The target was rubrerythrin: MGYTILDILDKLIQVEINIKNVYLEVAKITKFRRVNIVARILSKDKERHIEYYKEIREENSFELEEDIPFDIYDKISFLVNQFKTRIRIENFNTLDELLDYALEYEEMNKALLIDMQGRLLRKKEDNNTVAYKVLLEIIRERQKHISNIQNFIKPKNK

The starting design was an 86-residue minibinder: MSKKLKKVKKMFKKAIEKVESQGTKKALKLAKDLRKLDKKLEAYYLNGEVVFFIIALLVIIDNSGNEAAKEDLEDFAEEALDILLN

Backbone model:
Amino acid sequence: MGYTILDILDKLIQVEINIKNVYLEVAKITKFRRVNIVARILSKDKERHIEYYKEIREENSFELEEDIPFDIYDKISFLVNQFKTRIRIENFNTLDELLDYALEYEEMNKALLIDMQGRLLRKKEDNNTVAYKVLLEIIRERQKHISNIQNFIKPKNK
Amino acid sequence: MSKKLKKVKKMFKKAIEKVESQGTKKALKLAKDLRKLDKKLEAYYLNGEVVFFIIALLVIIDNSGNEAAKEDLEDFAEEALDILLN
Repeated sequence: MGYTILDILDKLIQVEINIKNVYLEVAKITKFRRVNIVARILSKDKERHIEYYKEIREENSFELEEDIPFDIYDKISFLVNQFKTRIRIENFNTLDELLDYALEYEEMNKALLIDMQGRLLRKKEDNNTVAYKVLLEIIRERQKHISNIQNFIKPKNK
Repeated sequence: MSKKLKKVKKMFKKAIEKVESQGTKKALKLAKDLRKLDKKLEAYYLNGEVVFFIIALLVIIDNSGNEAAKEDLEDFAEEALDILLN
């Protein structure tokens, strides 16, 4: 048995669990009320993302998908592991610090997804695969998330 | 409109009126920013994006520097979170 888009989804779910747990720990350790409230919110939002990925996984579990070449999957797995090392518990003193951290996470996650999609798209017909379409949907949802967070954080050019 | 959303919108409008009643320039600016957010609440709720409503509220409180309104609006944020997510 080879690897499929379902195995990539499992890795993405695990990444979201990791960041959810970071926000839960931030909520436990912070002494700042607004940081506590936002950290709890961000954790709940990641729980919603986890359920979204699980629904996508279930919707696609009955489709036969072409196996991902092992060398491509191995590289994707390495990139995910590297990404996970950047998910660290920090002590935030302000709401701005927590929101900057959250935005950076979302932008790095989106960059990872785009890299995965590019490695999977090797010929024209690949844009019709379940793997391509699933990643495209996930990337679009991540961009919507980034836009929402950016709307509520002060522009850095001020 | 859902029962939860109607309750939260009513609570929010009351909180905004309390802020506005302070009468200061800072209070009037904060009330204006909160009213802009109130117009977006239903869309956030229907799109499953309530969390961004609460985050936007807390950012507006942070940026306002209005200490008199801070605790009341933080109380509202926590209560709205409980109502809309439970």

All structures and binding effects described here came from computation rather than measurement.

Trial 1, E49→K + F76→Y, was favored by the calculation and became the incumbent. On binder helix 3, E49 had only grazed target N148, whereas the lysine formed a hydrogen bond to it. Position 76, on helix 4, made no lasting target contact with either ring. The new bond was the likelier source of the gain, though the mutations were not tested separately.

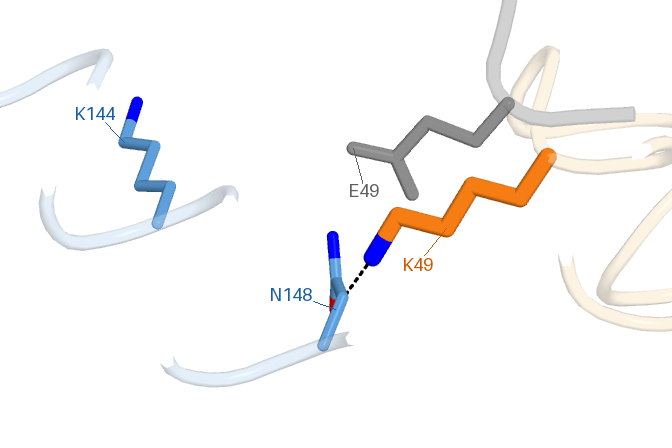
E49→K is shown with the old side chain in gray, the new one in orange, and target K144 and N148 in blue. Dashes in these pictures mark polar contacts in a single prediction; the text follows the consensus of the predictions, so the two can differ.

Trial 2, L58→N, was predicted to stabilize the complex and was kept. This helix 3 leucine had rested against target R34 and I37, while the asparagine met R34 and V38. Binder A77 now reached target I37, and binder V51 and L81 gained target D45 and R40, respectively. Some contacts disappeared, including the hydrogen bond from binder K49. A smaller, polar side chain beside the arginine may have let the helices settle more favorably.

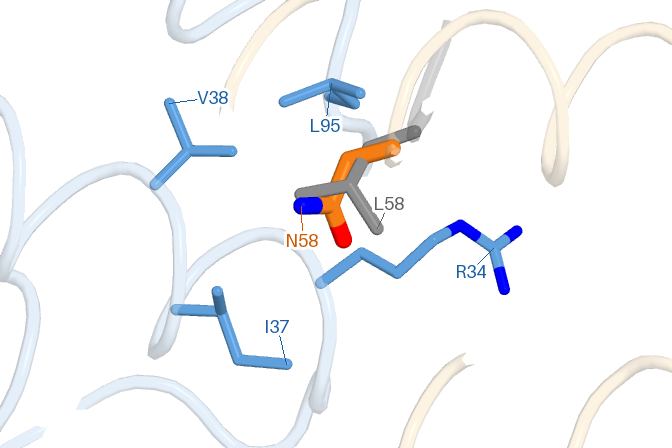
L58→N is shown among target R34, I37, V38 and L95.

Trial 3, I61→L + K70→L, was inferior by the score and was dropped. Position 61, on helix 3, lay against target R34 with either side chain. On helix 4, replacing K70 removed a positive charge near that arginine, but the leucine hardly reached it. Relieving repulsion would ordinarily help, so the contacts did not explain the loss.

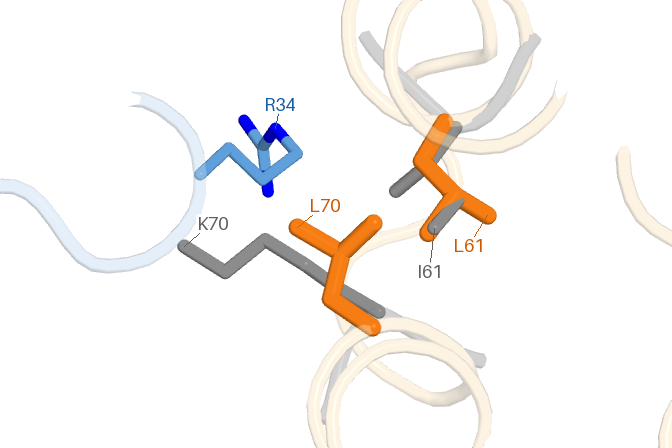
I61→L + K70→L is shown beside target R34.

Trial 4 introduced N63→L + E74→L, which the calculation disfavored. On helix 4, E74 had formed salt bridges with target R33 and R34. Leucine kept the packing and added target I37, but could not pair with either charge. Binder position 63 lost its faint contact with target K154, and binder I61 left target R34. Losing both bridges probably outweighed a new one between binder E71 and target R33.

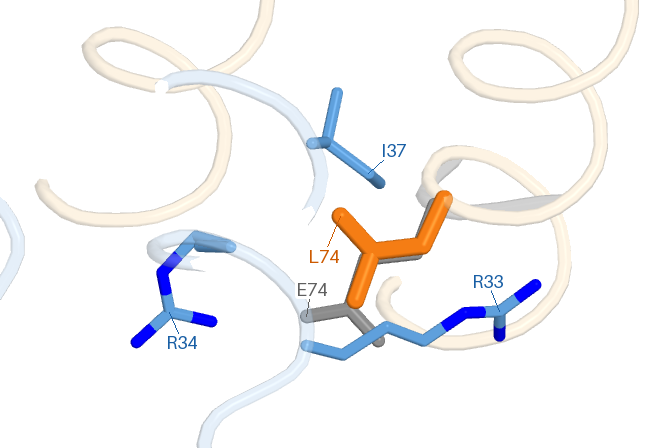
E74→L appears with target R33, R34 and I37.

In trial 5, F52→M + A56→F was predicted to destabilize the complex greatly. On helix 3, F52 had spanned target H145, N148 and F152, of which methionine retained only N148. Position 56 still touched target F152, while binder A77 lost target I37. A large ring where alanine already reached the target may have wedged the surfaces apart, although the methionine could also have contributed.

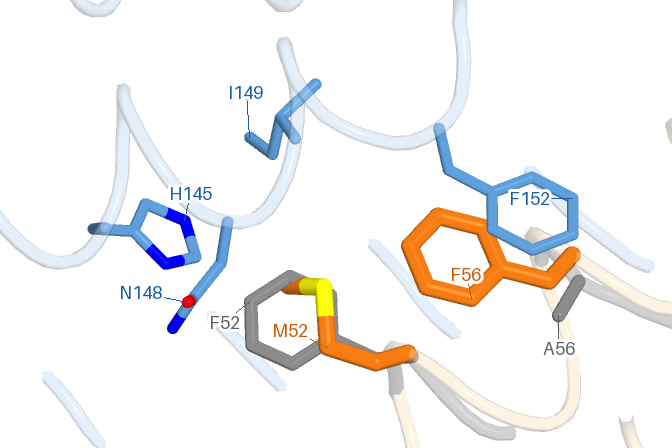
F52→M + A56→F is shown with target H145, N148, I149 and F152.

Trial 6, V51→I + N63→D, proved far inferior to the incumbent by the score. Locally, both helix 3 mutations looked harmless: isoleucine kept valine's contacts with target I41 and D45, and aspartate gained a salt bridge to target K154. On helix 4, however, binder A77 lost target I37, and binder L81 and D82 lost target R40. The extra bulk at 51 may have disturbed how that helix sat.

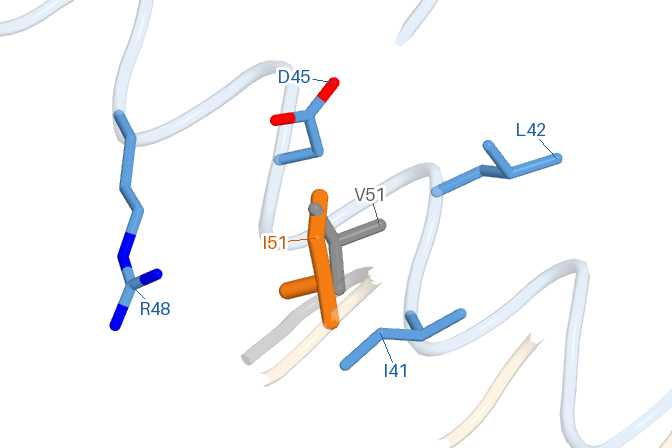
V51→I is drawn with target I41, L42, D45 and R48.

Trial 7 paired N58→D + L85→M and was strongly disfavored by the calculation. Binder N58 had contacted target R34 and V38, and L85, in the binder's terminal loop, had contacted target I41 and K44. The variant could not be placed reliably on the target, leaving no new contacts to interpret. Burying a charge beside target V38 was one possible cause.

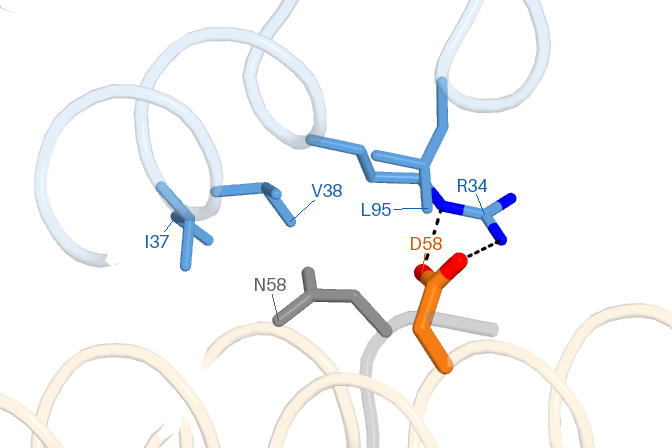
N58→D is shown with target R34, I37, V38 and L95.

In trial 8, D62→Q + E78→A left predicted stability about the same, so the incumbent stayed. On helix 3, D62 had formed a salt bridge to target R34 while sitting near the like charge of target D96. Glutamine exchanged that mixed arrangement for a hydrogen bond to D96. On helix 4, alanine gave up the bridges from E78 to target R33 and R40. Either gains and losses canceled, or these bridges were worth little overall.

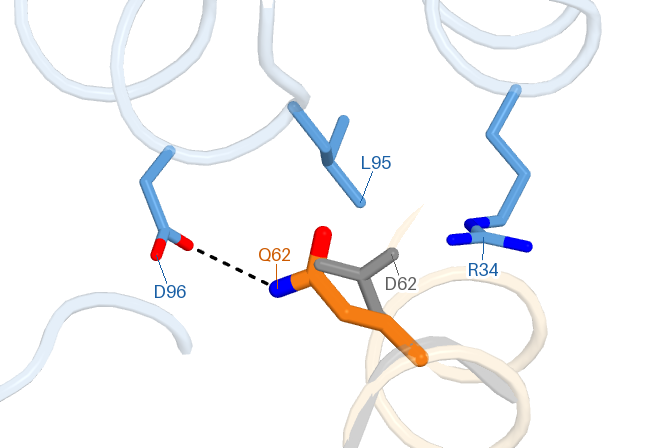
D62→Q appears beside target R34, L95 and D96.

Trial 9, A56→R + D82→Y, was predicted to be strongly destabilizing. The arginine kept contact with target F152 and reached P155, but neighboring binder I55 lost its hold on F152. On helix 4, tyrosine surrendered the salt bridge from D82 to target R40 and found no steady partner. Added packing by binder Y44 and F52 did not compensate. As in trial 5, crowding at 56 was plausible but not isolated.

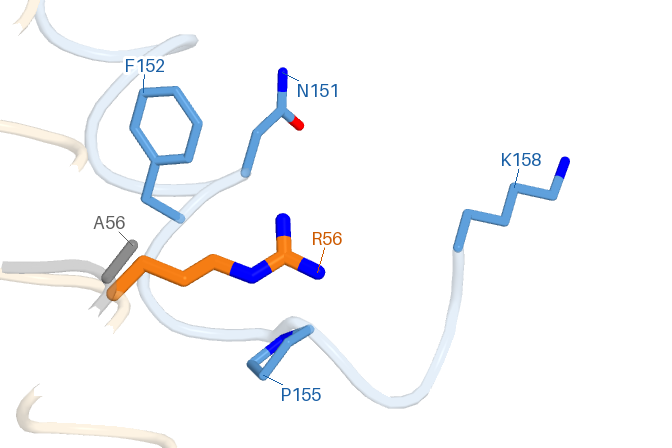
A56→R is shown with target N151, F152, P155 and K158.

Trial 10, F52→V + K70→R, was roughly level with the incumbent by the score and was not adopted. Valine lost target H145 but still touched N148 and F152, and arginine preserved the like charge near target R34. An aromatic ring at binder position 52 therefore seemed dispensable, which cast more suspicion on A56→F in trial 5.

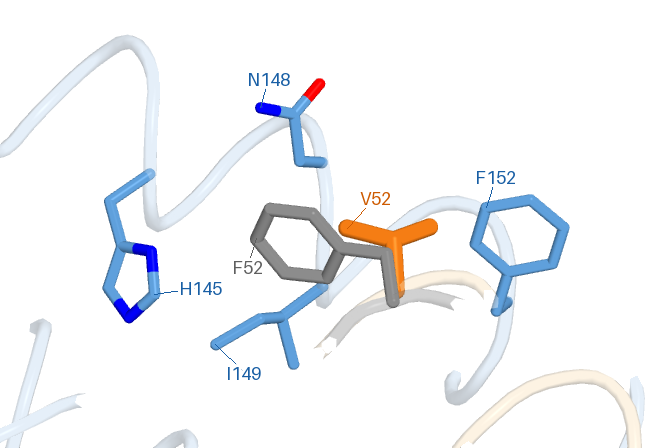
F52→V is drawn with target H145, N148, I149 and F152.

Trial 11 combined V51→I + E74→D, and the calculation disfavored it heavily. Isoleucine again retained target I41 and D45. The shorter acid at 74 kept its salt bridge to target R34, but lost its packing there and its bridge to R33. Glutamate's reach probably mattered, yet V51→I had now appeared in two large losses, so either mutation could have been responsible.

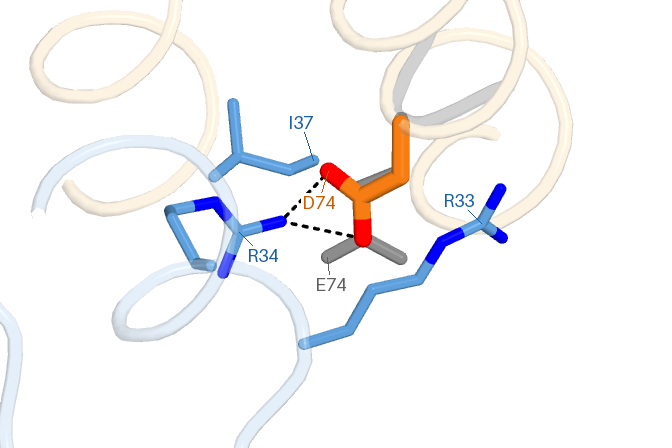
E74→D is shown beside target R33, R34 and I37.

In trial 12, K70→E + E71→A was superior by the score and became the incumbent. Reversing the charge at 70 turned a repulsion from target R34 into a salt bridge, while position 71 only brushed target R33 before and after. Binder I55 shifted from target L99 to I41, binder E74 gained target I37, and binder L81 and D82 lost target R40. The new bridge was the likeliest explanation, since neither leucine nor arginine at 70 had offered that attraction.

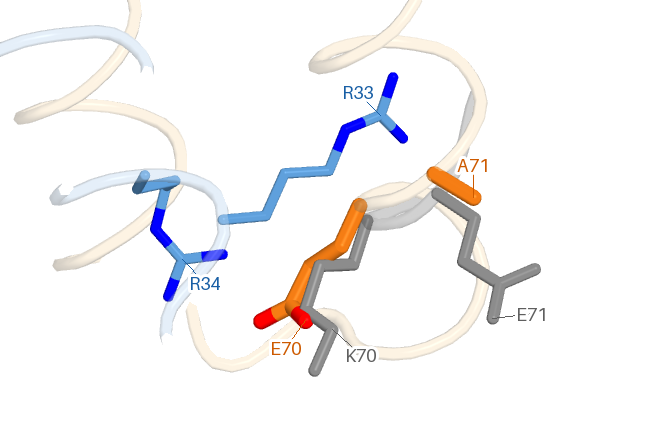
K70→E + E71→A appears with target R33 and R34.

Trial 13, K49→N + E78→K, made little difference to the calculation and was set aside. Position 49 remained at the fringe of target N148. Lysine at 78 lost glutamate's bridges to target R33 and R40 and its packing against I37. Among other shifts, binder D62 lost its bridge to target R34 as binder N58 gained a hydrogen bond there. Together with trial 8, this suggested that binder E78 mattered less than its contacts implied.

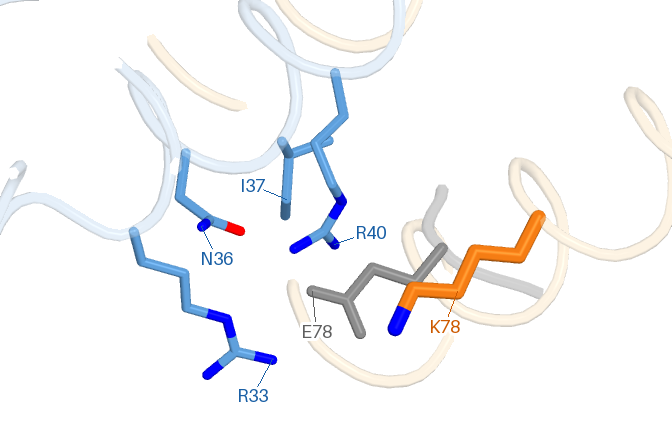
E78→K is shown with target R33, N36, I37 and R40.

Trial 14, L81→M + L85→A, was predicted to stabilize the complex and was carried forward. On helix 4, L81 had touched only target I41, whereas methionine lay against both R40 and I41. Alanine at 85 largely withdrew from target I41 and K44, and binder I55 returned from target I41 to L99. The flexible methionine may have fitted along the arginine's hydrocarbon stem, perhaps helped by the smaller residue at 85.

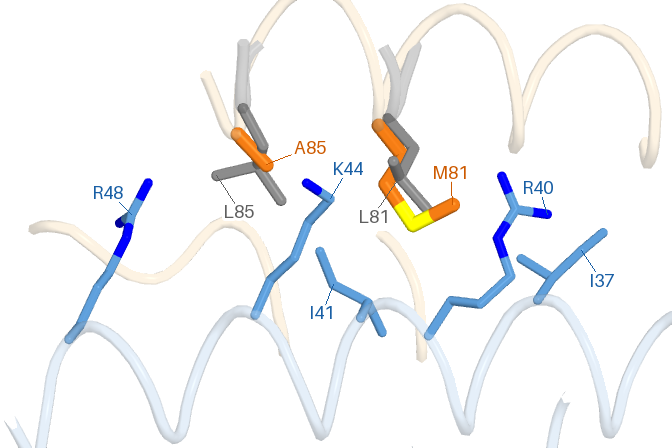
L81→M + L85→A is drawn with target I37, R40, I41, K44 and R48.

Trial 15, E78→K + M81→Y, was inferior by the score, and the incumbent stood. Lysine again found no steady contact, while tyrosine left target R40 and I41 for K44. Binder D62 and D75 lost their bridges to target R34 and R33, respectively, although binder K49 gained one to target E141. Because E78→K had been tolerated in trial 13, the rigid ring at 81 was the more probable cause.

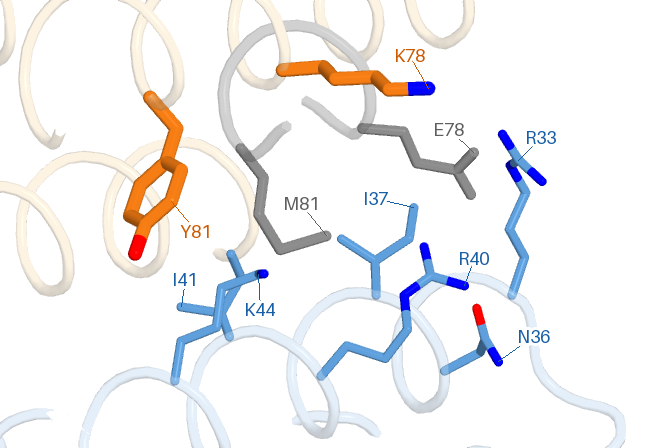
E78→K + M81→Y is shown with target R33, I37, R40, I41 and K44.

The best design came from trial 14 and was far superior to the start by the score, with a confidently predicted interface. It carried E49→K + L58→N + K70→E + E71→A + F76→Y + L81→M + L85→A.

Its sequence was: MSKKLKKVKKMFKKAIEKVESQGTKKALKLAKDLRKLDKKLEAYYLNGKVVFFIIALNVIIDNSGNEAAEADLEDYAEEAMDILAN

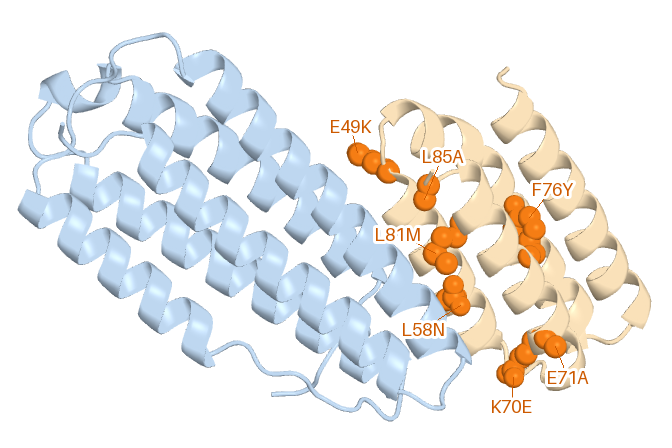
The whole final complex is shown with the target in pale blue, the binder in pale orange, and side chains that differ from the start as orange spheres.

The predictions favored a binder that met target R33 and R34 with acidic side chains, especially glutamates at 70 and 74, alongside a neutral asparagine at 58, the only mutation tested alone. Nonpolar residues on helices 3 and 4 carried most of the remaining interface: binder V51, I54 and a flexible M81 against target I41, binder A77 against target I37, and binder F52, I55 and a small A56 around target F152. Binder positions 49, 52, 62 and 78 tolerated some substitutions. With the caution that these mutations were tested in pairs, the predictions argued against extra bulk at binder positions 51 and 56, a negative charge at 58, a shorter or uncharged side chain at 74, and an aromatic ring at 81.